Researcher: Which surface does this nanobody cover on its target, a bacterial YdhG-like domain-containing protein?

Target sequence: MKAFQSNAVHSVFNHYPERYKKLLLTLRALIFDVASKTEGVGSMTETLKWGQPSYLTLETGSGTTIRLDRFGDSHVAIFFHCQTTLVDTFRTLFPELNYSKNRAIVLDPKADLPTDELSICIEMSLTYKLRKKR

Starting nanobody: QLQLVESGGGLVQAGGSLRLSCTASGSTELMGWFRQGPGKEREFVAVINVDDGGTYYVDSVKGRFTISRDNAKNTLYLQMNSLKSEDTAVYYCAAAKSVSEGFLYWGKGTRVTVSS

Computed backbone of the complex, before any changes:
């Protein structure tokens, strides 16, 4: 597991109920894994924004912020920047996933994780500004 | 309205290569390849964003498949190298005129069979 970059983020993960914590840690690991395998992304910055674990490409400026949190009474969400075309593109590619407006993919902790699809969505987010520069 | 015409499928031995083509009759913002293997649901393979040239692949084909587009000919390509038996499927070209409307346009599909 990738070491937490701040005690504040670590504390937030420790306080999630167990039914969400495993999925949220898995999503955290996936973000770091995709970043390490994707040219131009560089090192991730992990912090809190509005109390939510947040993942930024501050070193390179390559992408937009990803956030993780609980969602509703029984779900988890991965949040993307709402002023981008990201979630619209995700809906086109993966209409079977569950979305909230133009800002989130919503996941059931009890369902199988769509890892291949999520990896593509994360990659698009982490490289969003690299594609726009071209 | 928008028509997609695929070609390039066939029978190939494992380790071999094929190149699929898909010609679009009009403008698109997003084009991609999907495939449906025997007894499986259709799955995403690769996509290109026409406006910025960005390409994305399902993990199982990364490093082996390359999606590209010839803008002058409105033709999408999928170069498939190091083919495996698990790549056996009907491959479909898909297009969206805008990212907000979804993949509404689909080709008829071209069959790729990888024998051992």
């Amino acid at each position: 597991m990738k070491a937490f970059q701040s005690n504040a983020v670590h504390s937030v993960f420790n306080h999630y109920p167990e039914r969400y914590k495993k999925l949220l840690l898995t999503l955290r690991a996936l973000i770091f894994d995709v970043a390490s395998k994707t040219e131009g992304v560089g090192s991730m910055t992990e912090t809190l924004k509005w109390g939510q674990p947040s993942y930024l490409t501050l070193e390179t400026g390559s992408g937009t912020t990803i956030r993780l949190d609980r969602f509703g009474d029984s779900h988890v969400a991965i949040f993307f920047h709402c002023q981008t075309t990201l979630v619209d593109t995700f809906r086109t590619l993966f209409p079977e996933l569950n979305y909230s407006k133009n800002r989130a993919i919503v996941l059931d902790p009890k369902a199988d994780l769509p890892t291949d699809e999520l990896s593509i969505c994360i990659e698009m987010s982490l490289t969003y500004k690299l594609r726009k520069k071209r | 309205q928008l028509q997609l015409v695929e070609s390039g499928g066939g029978l190939v031995q494992a380790g071999g290569s094929l190149r699929l083509s898909c010609t679009a009759s009009g403008s698109t913002e997003l084009m991609g390849w999907f495939r449906q293997g025997p007894g499986k649901e259709r799955e995403f393979v690769a996509v290109i964003n026409v406006d910025d040239g960005g390409t994305y692949y399902v993990d199982s084909v990364k490093g082996r498949f390359t999606i590209s587009r010839d803008n002058a000919k409105n033709t999408l390509y999928l170069q498939m190298n190091s083919l495996k038996s698990e790549d056996t499927a009907v491959y479909y070209c898909a297009a969206a005129k805008s990212v907000s409307e979804g993949f509404l346009y689909w080709g008829k599909g071209t069959r790729v069979t990888v024998s051992s």

Modeller: A mostly helical face. Binder F44 and V47 rest on target L93, Y56 lies against target E123 and M124, and CDR3 meets target T92. Numbering is sequential along each chain, not an antibody scheme. All structures and binding outcomes here are computed, and none is measured.

Researcher: How does V47L/A96G/S100D do?

Modeller: It scores far below the starting design, our baseline. Before mutation, framework residue V47 rests on target L93, while in CDR3 A96 grazes target T92 and S100 has no steady partner. The variant has no reliable pose, so blame cannot be assigned.

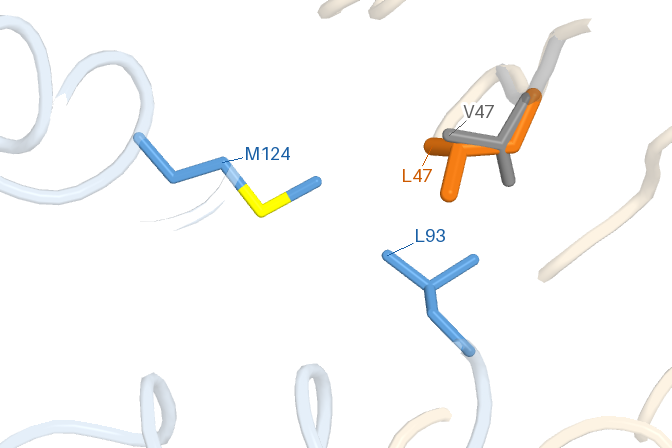
V47L overlaid on the baseline pose, with the old side chain gray, the new orange, and target L93 and M124 blue. In every panel, a dashed line is a polar contact in that particular model; the text follows the consensus of the predictions, so the two can differ.

Researcher: And A96V alone?

Modeller: That scores below the baseline. Alanine only brushes target T92, and branched valine may be too bulky there, though the variant's placement is too uncertain to tell.

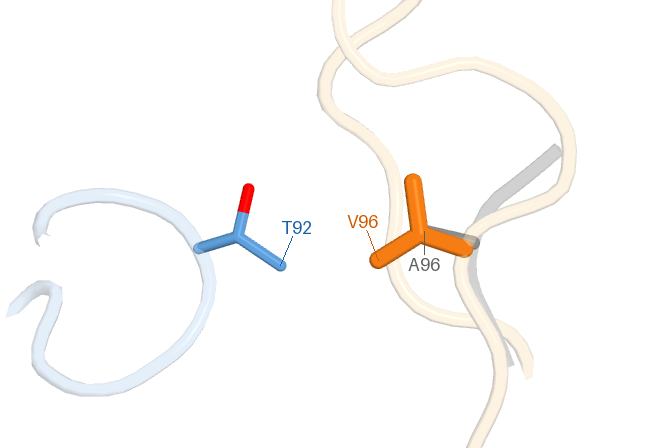
A96V overlaid on the baseline pose beside target T92.

Researcher: What about G54Y, in CDR2?

Modeller: Far below the baseline, with no dependable pose. Glycine just reaches target R131; the loop may need its small size or backbone freedom.

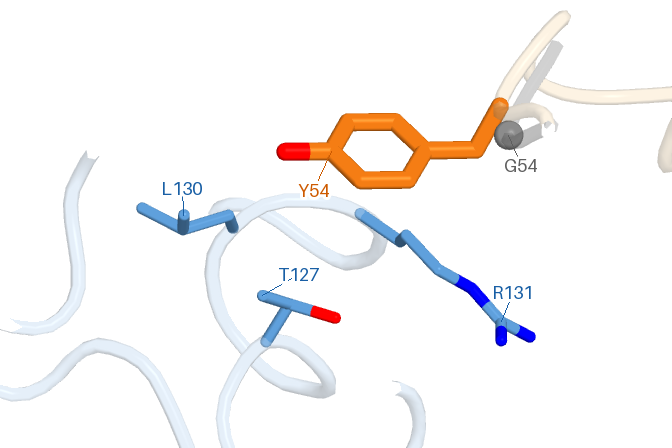
G54Y with target T127, L130 and R131.

Researcher: What comes of N49Y/D51E/G102R?

Modeller: It scores above the start and becomes the baseline. In CDR2, where neither old residue has a steady partner, Y49 lies against target R131 and E51 grazes target R134. R102 keeps glycine's light touch on target T92 and adds P95. Nearby CDR3 residues gain contacts with target T85, D88 and T92, while Y56 loses its hydrogen bond to target R131. An aromatic ring suits arginine's flat end, but no mutation is isolated here.

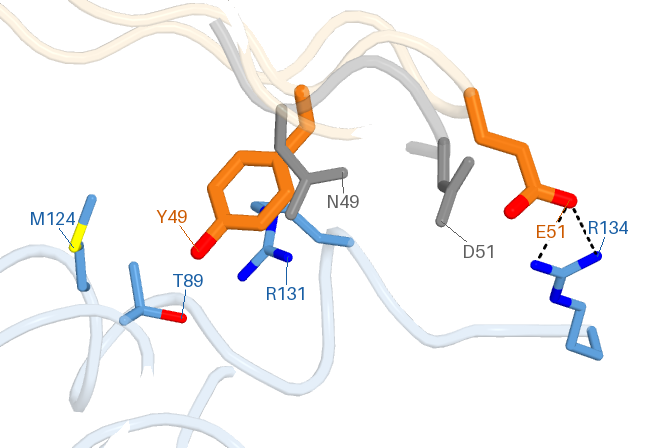
N49Y/D51E with target T89, M124, R131 and R134.

Researcher: How about L30N/F103M?

Modeller: The pair falls far below the baseline and cannot be placed reliably. L30, in CDR1, skims target T89, T92 and L93, and F103 presses on the latter two. Polar asparagine may suit that patch poorly, but either mutation could be responsible.

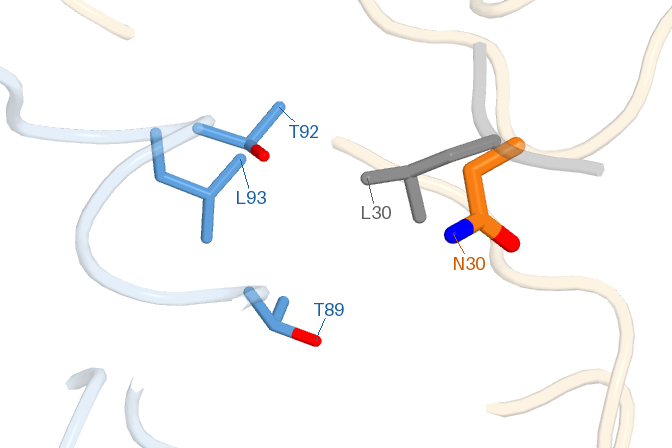
L30N overlaid on the baseline pose near target T89, T92 and L93.

Researcher: What does Y49D do?

Modeller: It scores far below the baseline. Tyrosine's contact with target R131 disappears, aspartate finds no steady partner, and S100 leaves target D88. An opposite charge apparently cannot replace the ring against this arginine.

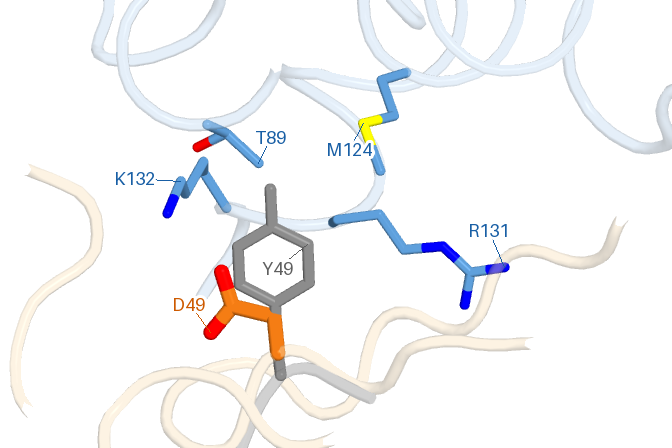
Y49D with target T89, M124, R131 and K132.

Researcher: And S100R?

Modeller: About level with the baseline, so serine stays. Arginine keeps the contact with target D88 and adds a salt bridge to it, without evident benefit.

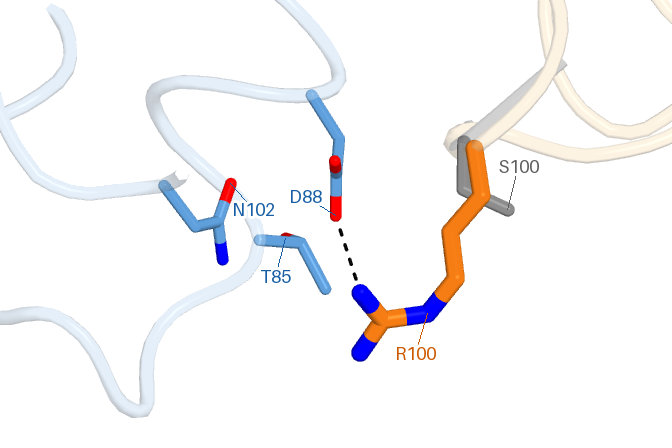
S100R with target T85, D88 and N102.

Researcher: What about Y49D/S100Y?

Modeller: This lands far below the baseline. The old residues contact target R131 and D88 respectively; the variant has no trustworthy pose. Y49D alone is costly, so the effect of S100Y is unclear.

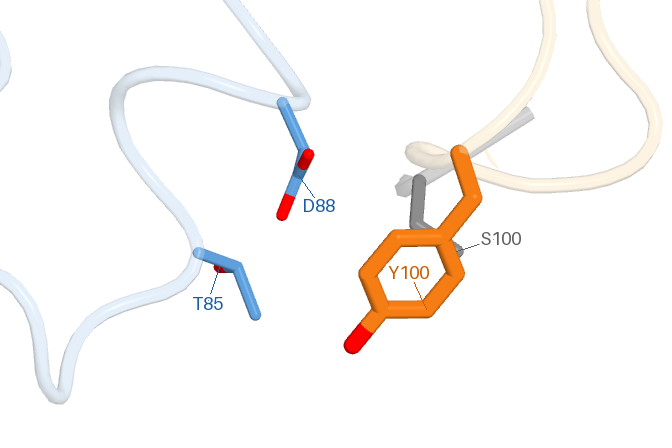
S100Y with target T85 and D88.

Researcher: And S100K?

Modeller: It scores above the baseline and is carried forward. Lysine sits against target D88, as serine does. A positive charge plausibly suits that acid, but arginine brings no gain, and the contacts do not explain the difference.

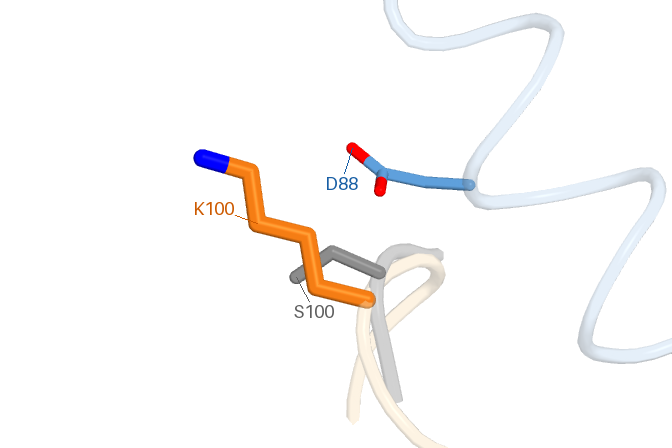
S100K beside target D88.

Researcher: How does Y56N, just past CDR2, fare?

Modeller: Far below the baseline, with its placement uncertain. Tyrosine spans target E123, M124 and R131 and hydrogen-bonds to T127. Asparagine is probably too small to cover that stretch of helix.

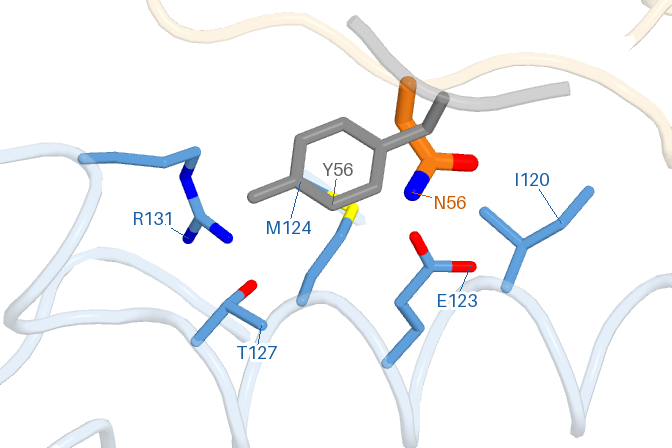
Y56N with target E123, M124, T127 and R131.

Researcher: What about the reversion Y49N/R102G?

Modeller: It scores below the baseline. Y49 now hydrogen-bonds to target T89 besides resting on R131, and asparagine does neither. Glycine trades arginine's contact with target P95 for a brush with T92, and other CDR3 contacts shift. Either loss may matter.

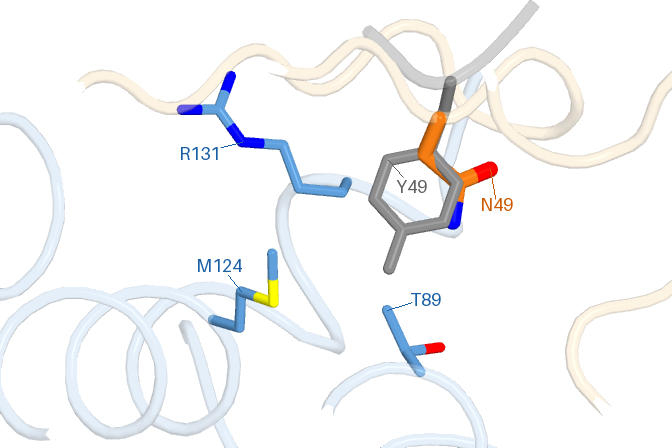
Y49N with target T89, M124 and R131.

Researcher: And V47A?

Modeller: That drops far below the baseline. Alanine scarcely reaches target L93, where valine fits closely, and a regained hydrogen bond from Y56 to target R131 does not compensate. The hydrophobic contact appears important.

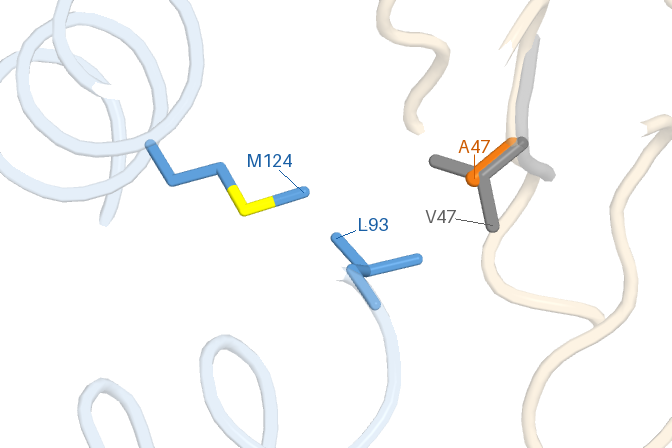
V47A with target L93 and M124.

Researcher: What happens with Y49D/E101S/R102G?

Modeller: The variant scores far below the baseline. Position 49 loses target T89 and R131, and position 102 loses target P95. The backbone hydrogen bond to target T92 moves from residue 101 to G102. Y49D could account for the drop by itself.

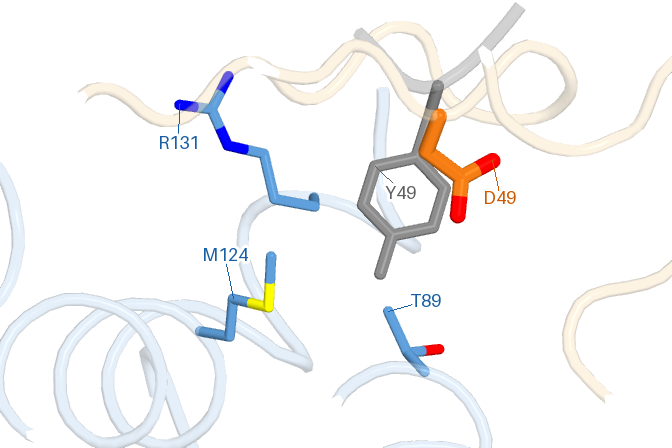
Y49D with target T89, M124 and R131.

Researcher: And D52Y/E101L?

Modeller: Below the baseline. In CDR2, Y52 reaches target L130, R131 and R134 but gives up aspartate's salt bridge to R131. Y49 also loses target T89, and Y56 loses target R131. L101 keeps the backbone bond to target T92, which hints that D52Y is the costlier mutation, without isolating it.

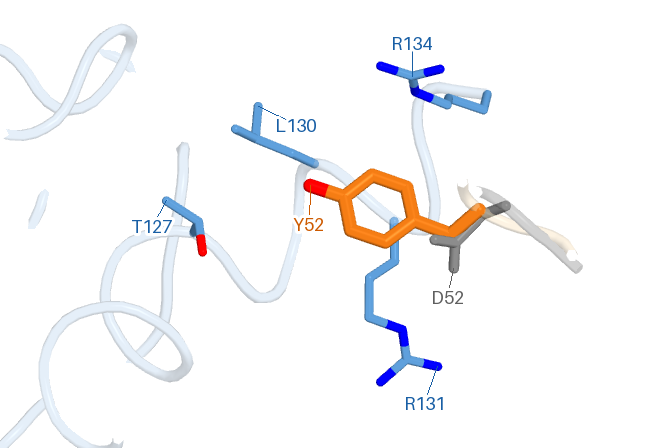
D52Y with target T127, L130, R131 and R134.

Researcher: What about Y49D/R102G?

Modeller: It scores far below the baseline, again losing the mutated residues' contacts with target T89, R131 and P95. It differs from the milder Y49N/R102G only at position 49, so aspartate seems to carry an extra cost, perhaps from an unpaired charge.

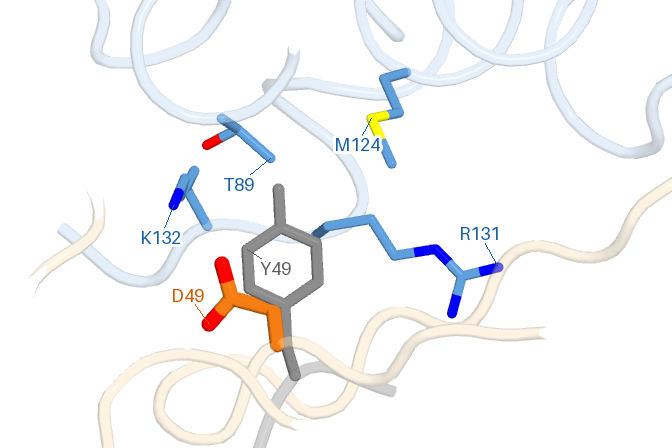
Y49D with target T89, M124, R131 and K132.

Researcher: How does V99I/F103R do?

Modeller: It scores far above the baseline and replaces it. The larger isoleucine lies on target D88 and T89 instead of T85, keeping the backbone hydrogen bond to T92. R103 only grazes target T92, whereas phenylalanine covers T92 and L93. E101 loses its backbone bond, and R102 gains a salt bridge to target D88, despite nearing the positive target R91. CDR3 may settle better overall, but the credit cannot be divided.

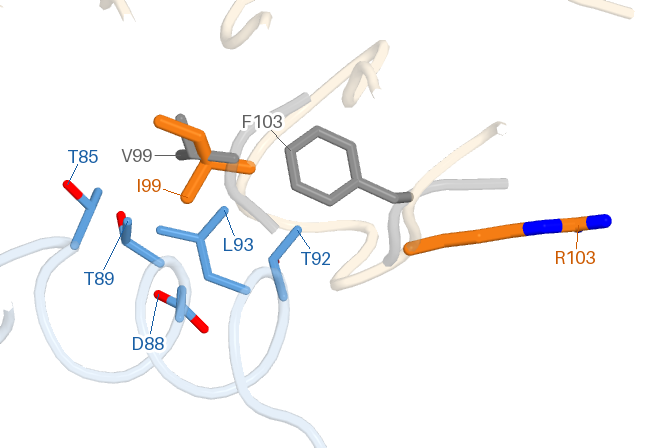
V99I/F103R with target T85, D88, T89, T92 and L93.

Researcher: And L30R/Y56R?

Modeller: Far below the new baseline, with no credible pose. L30 skims target T89 and L93, and Y56 covers the helix around target M124. Burying charges against those nonpolar residues is probably unfavorable, though neither mutation is isolated.

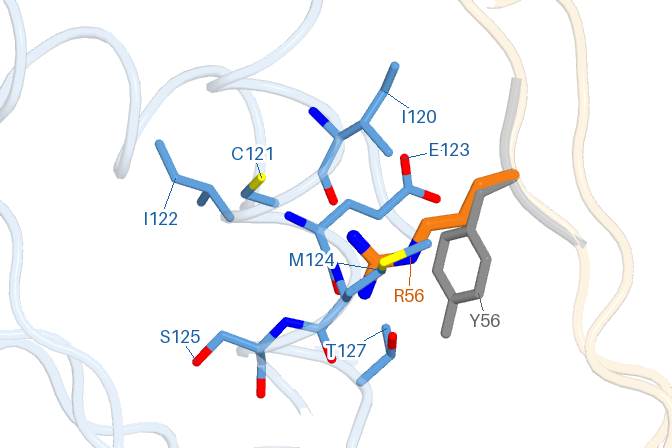
Y56R overlaid on the baseline pose near target I120, E123, M124 and T127.

Researcher: Which design is best overall?

Modeller: The one carrying N49Y/D51E/V99I/S100K/G102R/F103R, which scores far above the start and has a confidently predicted interface.

Final sequence: QLQLVESGGGLVQAGGSLRLSCTASGSTELMGWFRQGPGKEREFVAVIYVEDGGTYYVDSVKGRFTISRDNAKNTLYLQMNSLKSEDTAVYYCAAAKSIKERRLYWGKGTRVTVSS

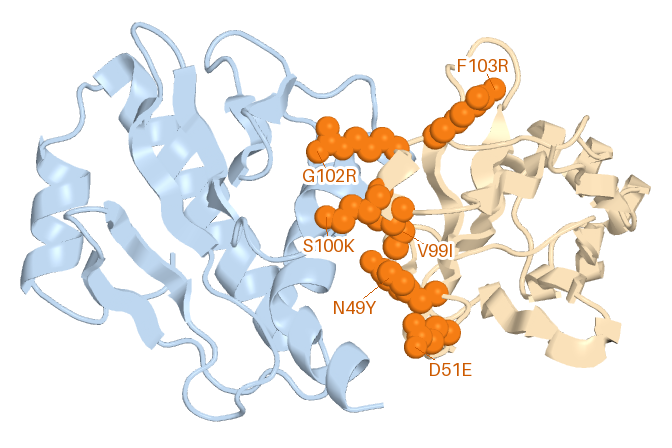
The final complex, with the target pale blue, the binder pale orange and the mutated side chains as orange spheres.

Researcher: So what does this target want from a binder?

Modeller: The predictions favor a hydrophobic center, with binder F44 on target L93, F94 and I120, and V47 on target L93. Beside it, they favor tyrosines at binder positions 49 and 56 against target R131, the latter also covering target E123 and M124. Salt bridges join binder D52 to target R131 and binder K62 to target E123.

In CDR3, they favor a branched hydrophobic residue at 99, its backbone bonded to target T92, and positive K100 and R102 around target D88. Only K100 shows its gain alone; I99, R102 and R103 succeed in combinations.

They argue against aspartate at binder position 49, shrinking V47 or Y56, and enlarging G54 or A96. Polar replacements for L30 and loss of the acid at 52 also look unfavorable, though that evidence comes only from paired mutations.